How does a small helical protein grip a surface where greasy side chains lie among hydroxyls, carboxylates and exposed backbone? Covering the hydrocarbon pays, but polar groups stripped of water need new partners. That is the problem posed by the strands and loops of our target, a flavin reductase family protein from Actinomycetes. Every structure and change in binding here is computed rather than measured.

The target sequence: MSEFDTAAFRTTLSRFTTGVVVVTAPGPVGMVVSSFTSVSLDPPLVLFCAGNDSTTWPRIRESGRFCANVLAAGQEAVARRFAGPGDRYEGVGYRPGKHGSPVLDGVHAYVDCEIADEYPGGDHTIVVGRVLGLDTGDATGPLVFHHSRFHDGAVLNSVC

Our starting binder, 66 residues forming two helices joined by a loop: NEDEEFERRIRELGERLAAAMAAGGGPDNFNDPKAFAENYPEYQLLMQQIKELIAAHYARKRRRQQ

The two are predicted to dock like this:
């Protein structure tokens, strides 16, 4: 009785609000992306979108690597730091990941990647990452953005 | 051929995604809730189509190598 209908699972997940992801890379550099999603299990692929006018994306591209940090509930200040100007790592705890990309402290999960492909998308680049490793954090739920507000994803999921 | 069709489709979808994000539909637009609400559904649809297209592209490449 542990099986679930894959179509129902996919439909349900498509109704979830977008999680908040910070893509980090050696430098250290980082940027908020909320375009992050899984692409394939085999090969293990993810993607995110980066604006071509971003000053951060060229540095990520140059490194050839990134870590997607899925922020946890309570981390909206981290999200705003990485979406705003100034020193994005000020007051943000982190450690270097196995392949050099920062893993932010307290995240819900992280996905450590190398860049596999880039595709043009108007004034953005669609960046495909090959997953090198991943892990989950503590039991708190993800930070989500729903109806233009940050929410505790665990509370949203558990009430229904 | 299939590779040429993939390149045409990914470019078209990518351009539409960029337009939806520019209109405020990207989830990183934390401070404009009206623009987000108006444009996020199109953004979601395009993201789903893009990921499916890329996944199919990789699957075709793998089959051709077998």
């Amino acid at each position: 009785m542990s099986e679930f209908d894959t179509a129902a699972f996919r439909t349900t997940l498509s109704r979830f609000t977008t999680g908040v992801v910070v893509v980090t890379a050696p430098g250290p550099v980082g940027m908020v992306v909320s375009s992050f999603t899984s692409v394939s299990l085999d090969p293990p692929l993810v993607l995110f979108c980066a604006g071509n006018d971003s000053t951060t994306w060229p540095r990520i591209r140059e490194s050839g690597r990134f870590c997607a940090n899925v922020l946890a509930a309570g981390q909206e200040a981290v999200a705003r730091r990485f979406a705003g100007p100034g020193d994005r790592y000020e007051g943000v705890g982190y450690r270097p990941g196995k392949h050099g990309s920062p893993v932010l402290d307290g995240v819900h999960a992280y996905v450590d990647c190398e860049i596999a492909d880039e595709y043009p998308g108007g004034d953005h680049t669609i960046v495909v990452g090959r997953v090198l490793g991943l892990d989950t954090g503590d039991a708190t739920g993800p930070l989500v953005f729903h109806h233009s507000r940050f929410h505790d994803g665990a509370v949203l999921n558990s009430v229904c | 051929n299939e590779d040429e069709e993939f390149e045409r489709r990914i470019r078209e979808l990518g351009e539409r995604l960029a337009a939806a994000m520019a209109a405020g539909g990207g989830p990183d637009n934390f401070n404009d809730p009206k623009a987000f609400a108006e444009n996020y559904p199109e953004y979601q649809l395009l993201m789903q189509q893009i990921k499916e297209l890329i996944a199919a592209h990789y699957a075709r490449k793998r089959r051709r190598q077998q």

Each round mutates the template, meaning the best binder so far.

Does Asn29→Met/Gln44→Leu make this binder stickier to the target? Yes, it is predicted to be stickier, and it becomes the template. In the binder's loop, Asn29 has no steady partner, whereas methionine lies against target Phe145, a natural match of flexible hydrophobe and aromatic ring. Position 44, in the second helix, makes no lasting contact either way. Methionine is the likelier contributor, though neither mutation is tested alone.

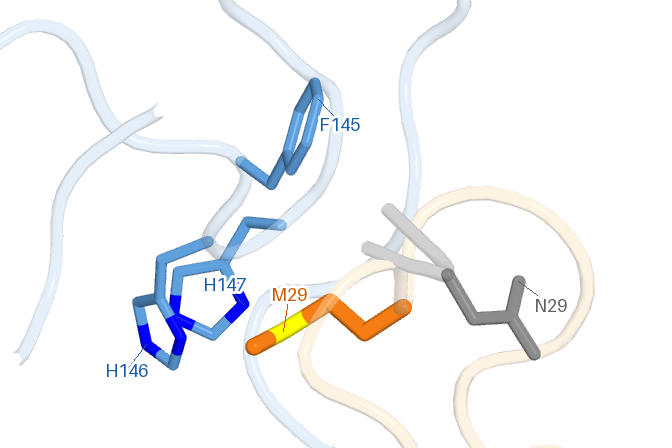
Asn29→Met near target Phe145, His146 and His147, with the old side chain gray, the new one orange and target residues blue. In every panel, a dashed line is a polar contact in that particular model; the text counts only contacts that most of the models share.

Is binding lost with Ile10→Leu/Glu15→Gln/Met21→Leu? Yes, predicted binding declines sharply. All three sit in the first helix. Ile10 touches target Tyr119 and Ile126, but leucine keeps only Tyr119, and the binder shifts. Position 15 still grazes target Gly121 and Gly122, and 21 still meets target His124. Shape may matter here even when hydrophobicity is conserved.

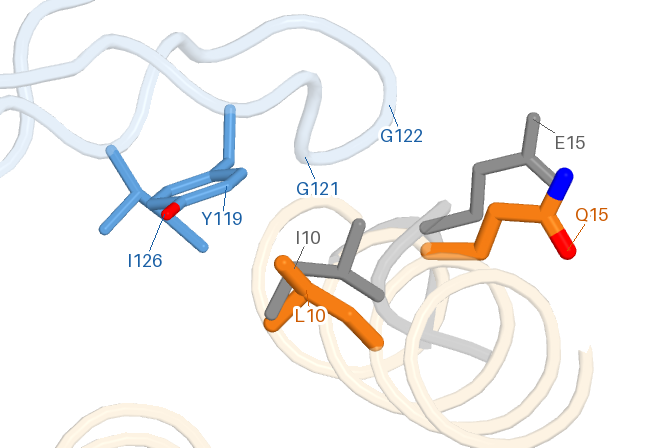
Ile10→Leu/Glu15→Gln beside target Tyr119, Gly121, Gly122 and Ile126.

Is Met29→Trp/Phe30→Gln/Lys51→Leu expected to increase affinity? No, a large decrease is expected. The template's Met29 and Phe30 both rest on target Phe145, while Lys51, in the second helix, lies against target Thr37. The variant cannot be placed reliably, so its contacts cannot tell us which change hurts.

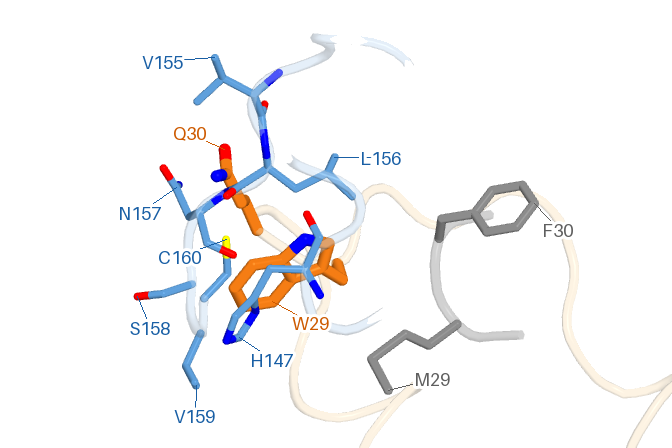
Met29→Trp/Phe30→Gln overlaid on the template's pose, near target His147 and Val155 through Cys160.

Suppose Ala18→Gly/Phe30→Ser/Ala37→Glu were present. Would this become a poorer binder? No, it is modelled as about as good as before, and the template stays. Ser30 gives up target Phe145, while Glu37, in the second helix, newly reaches target Thr11 and Ser14. Position 18, in the first helix, still skims the target loop around Gly121. Binder Met21, Pro27 and Met29 gain contacts, so gains and losses may cancel.

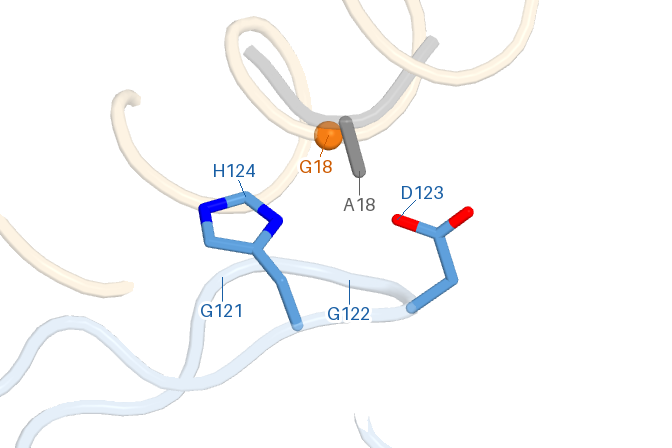
Ala18→Gly beside target Gly121, Gly122, Asp123 and His124.

Does Ala18→Gly alone make the binder stickier? Yes, stickier by prediction, and it joins the template. Glycine no longer brushes target Gly122, but binder Met21 gains target Cys49, binder Met47 gains target Leu47, and Lys51 hydrogen-bonds to target Thr37. Removing a methyl group plausibly lets the helices settle more snugly. The previous round's other two mutations, taken together, apparently offset this benefit.

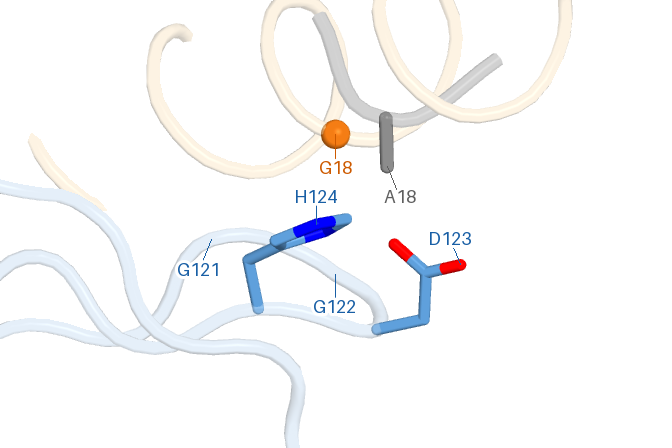
Ala18→Gly facing the target loop from Gly121 to His124.

Is binding lost with Met21→Ser? Yes, computed binding declines. Methionine reaches from the first helix to target Cys49 and His124, while short, polar serine holds neither. This spot seems to reward nonpolar reach, and Met21 stays.

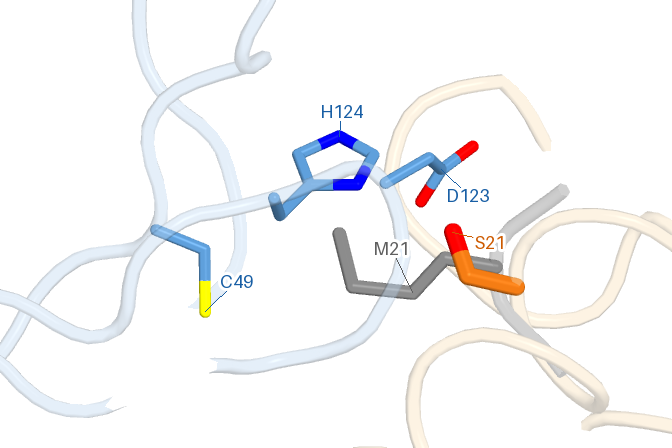
Met21→Ser near target Cys49, Asp123 and His124.

Is Pro33→Glu/Ala37→Arg/Tyr58→Phe expected to increase affinity? No, little change is expected, and none is kept. Along the second helix, position 33 remains at the edge of target His147, and 37 finds no partner. Losing the hydroxyl at 58 removes a hydrogen bond to target Asp117, and binder Lys61 loses its salt bridge there too. The ring keeps target Leu45 and trades target Pro43 for Ala116 and Val128, so nonpolar packing may compensate.

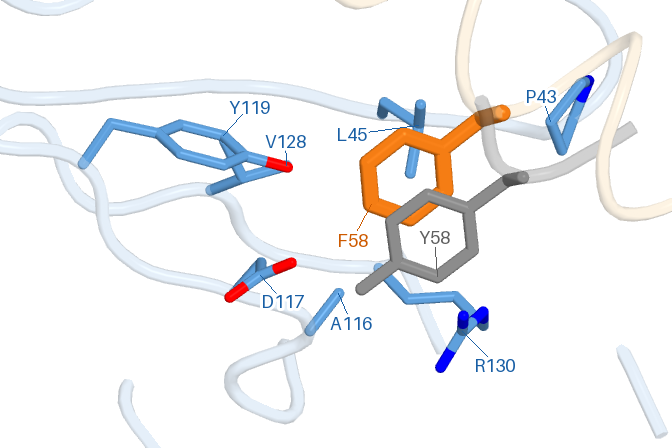
Tyr58→Phe among target Pro43, Leu45, Ala116, Asp117 and Val128.

Suppose Met29→Asn/Pro33→Tyr/Ile54→Trp were present. Would the binder be poorer? Yes, far poorer in the prediction, with no dependable placement. Ile54, on the second helix, nestles among target Val39, Tyr119 and Val128, where tryptophan may be too bulky. But the methionine on target Phe145 also goes, and peripheral Pro33 changes, so the cause stays uncertain.

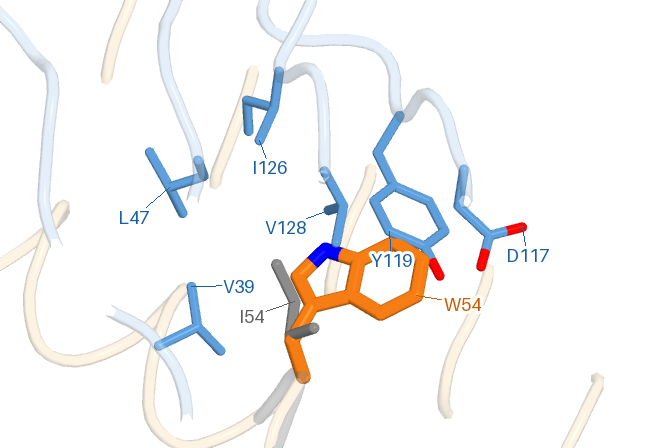
Ile54→Trp overlaid on the template's pose, among target Val39, Tyr119 and Val128.

Does Phe6→Leu/Phe36→His/Ile54→Ser make the binder stickier? No, it is predicted to be much less sticky, and its position is unresolved. In the template, first-helix Phe6 leans on target Tyr119, while second-helix Phe36 has no steady contact. Serine at 54 would probably leave a hydrophobic patch poorly covered. Both replacements of Ile54 accompany large losses, though neither is isolated.

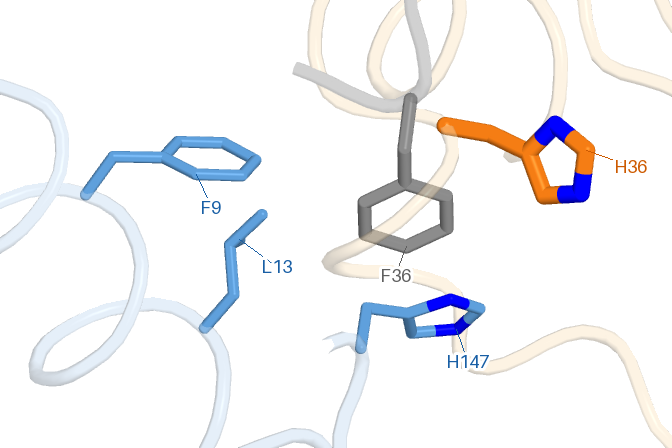
Phe36→His overlaid on the template's pose, near target Phe9, Leu13 and His147.

Is binding lost with Ala37→Arg alone? No, predicted binding is preserved. Neither side chain engages the target steadily, so the added charge presumably has little to act on. The template keeps alanine.

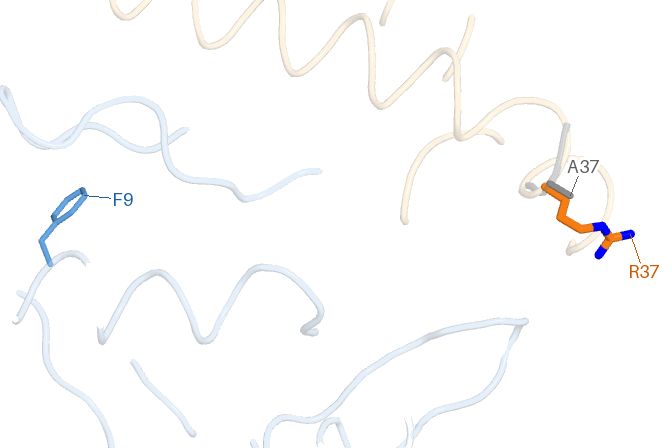
Ala37→Arg with target Phe9.

Is Lys51→Arg/Tyr58→Phe expected to increase affinity? No, a decrease is expected. Arginine still lies against target Thr37, but hydrogen-bonds to the backbone of target Ser38 instead of to Thr37. Phe58 packs as it does in its earlier appearance, and binder Pro27 loses target Ser34. Since that earlier combination is neutral, suspicion falls on arginine, whose broad, flat tip may fit less well than lysine's compact amine.

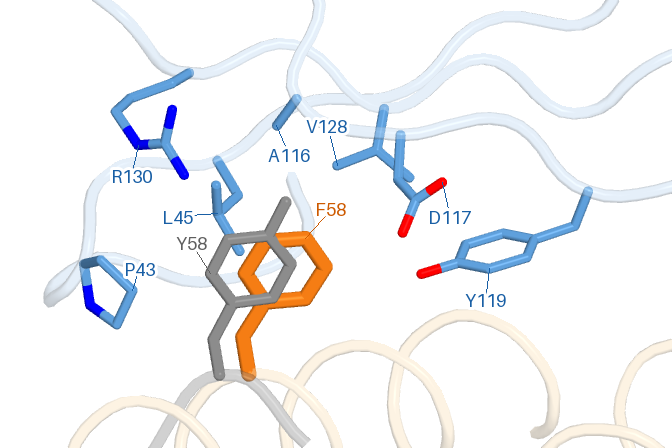
Tyr58→Phe beside target Leu45, Ala116, Asp117 and Val128.

Suppose Asp28→Ala/Phe30→Glu/Arg62→Ala were present. Would the binder be poorer? No, it is computed to be about as good, and the template stands. Near the end of the second helix, Ala62 forfeits a salt bridge to target Asp42. In the loop, position 30 swaps packing against target Ala83 for a salt bridge to target Arg80, Met29 gains target Val32, and 28 stays marginal. One ion pair may make up for the other.

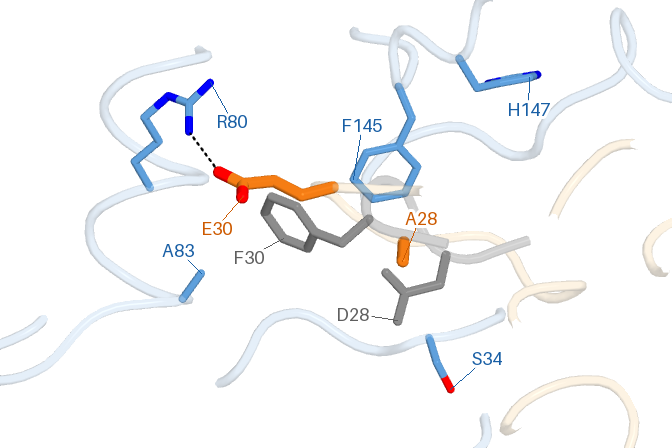
Asp28→Ala/Phe30→Glu near target Ser34, Arg80, Ala83 and Phe145.

Does Leu17→Ala/Ala37→Thr/Arg62→Ile make the binder stickier? No, it is modelled as far less sticky, and no trustworthy arrangement emerges. Position 37 and the bridge from Arg62 have both been altered in neutral rounds, which points tentatively to Leu17. It only grazes target Cys49 and Ile126, but might brace the first helix. Threonine and isoleucine, branched close to the backbone, could also unsettle the second.

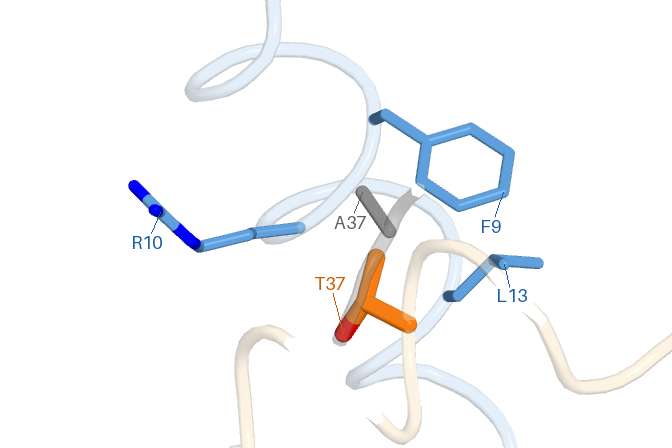
Ala37→Thr overlaid on the template's pose, near target Phe9, Arg10 and Leu13.

Is binding lost with Pro27→Phe/Tyr58→Arg? Yes, predicted binding declines steeply, leaving no reliable complex to inspect. The template's Pro27 sits against target Thr18 and Ser34 and probably stiffens the binder's loop. Arginine at 58 would put a charge where a ring covers target Pro43 and Leu45. Either change could be costly.

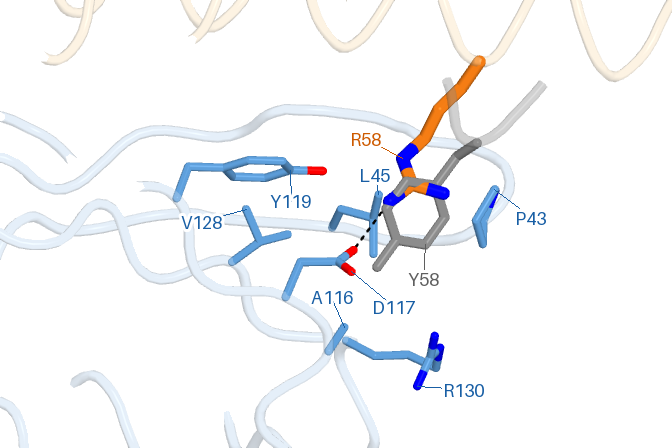
Tyr58→Arg overlaid on the template's pose, among target Pro43, Leu45, Asp117 and Arg130.

Is Gly18→Ala/Pro27→Phe/Tyr40→Phe expected to increase affinity? No, a large decrease is expected. The restored methyl at 18 presses on target Gly122, Phe27 loses proline's contacts, and position 40, in the second helix, touches only lightly either way. Binder Tyr43 and Met47 gain target Ser35, but Met47 leaves target Leu47, and both it and Lys51 lose packing against target Thr37. Undoing the helpful glycine probably explains part of the loss.

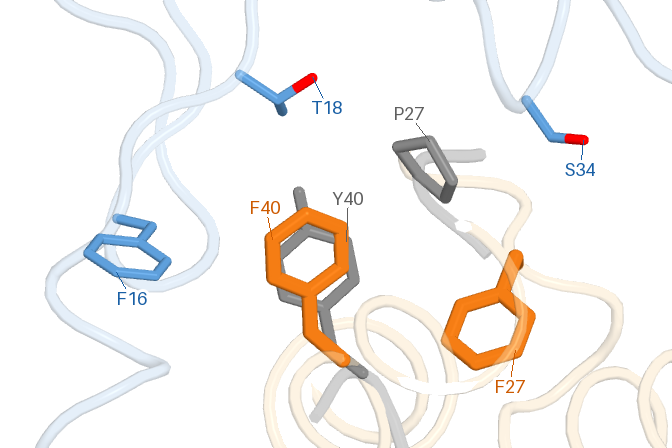
Pro27→Phe/Tyr40→Phe near target Phe16, Thr18 and Ser34.

Suppose Ile50→Val/Tyr58→Phe/Lys61→Leu were present. Would the binder be poorer? No, a better one is predicted, and all three second-helix mutations are kept. The smaller Val50 eases off target Ile126, Phe58 covers target Leu45, Ala116 and Val128, and both polar links to target Asp117 disappear. Binder Pro27 also loses target Ser34. The contacts do not readily explain the gain. Phe58 brings no improvement in its other combinations, so its companions probably matter.

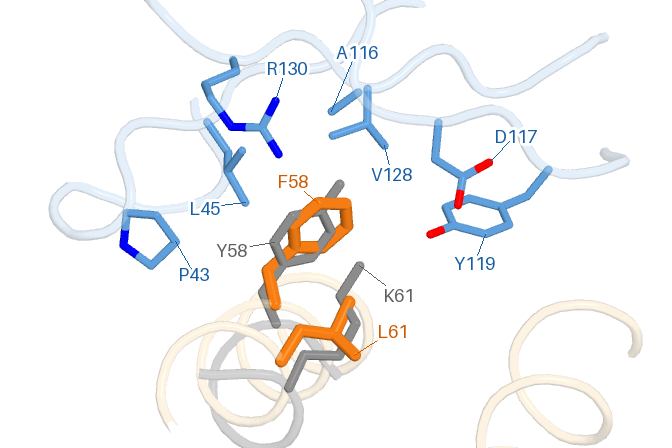
Tyr58→Phe/Lys61→Leu beside target Leu45, Ala116, Asp117 and Val128.

The best design therefore carries Ala18→Gly/Asn29→Met/Gln44→Leu/Ile50→Val/Tyr58→Phe/Lys61→Leu. It is predicted to bind far better than the start, with a confidently modelled interface.

Its sequence: NEDEEFERRIRELGERLGAAMAAGGGPDMFNDPKAFAENYPEYLLLMQQVKELIAAHFARLRRRQQ

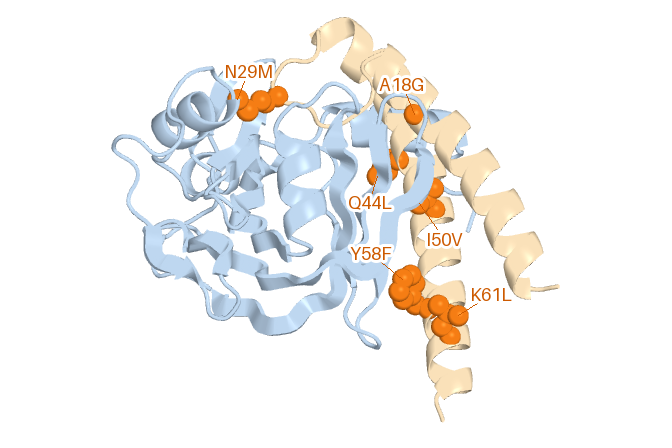
The whole final complex, with the target pale blue, the binder pale orange and side chains that differ from the start as orange spheres.

So what does this target want? The predictions favor well-fitted hydrophobic side chains over its strands: binder Phe6 and Ile10 on target Tyr119, Leu17 on target Ile126, Ile54 among target Val39, Tyr119 and Val128, and an aromatic ring at 58 on target Leu45. Single mutations give the firmest lessons, favoring tiny glycine at 18 and long, nonpolar methionine at 21. In the binder's loop, the predictions favor proline at 27 and methionine at 29, the latter against target Phe145 and Phe150. Lys51 supplies hydrogen bonds to target Thr37 and Ser38, while binder positions 30, 37 and 62 look more negotiable.

The predictions argue against adding bulk at 18 or making 21 small and polar. More tentatively, since these changes come in combinations, they discourage resizing Ile54, trimming Leu17, replacing Pro27 or Lys51, putting a charge at 58, or assuming that one hydrophobe can stand in for another along the first helix.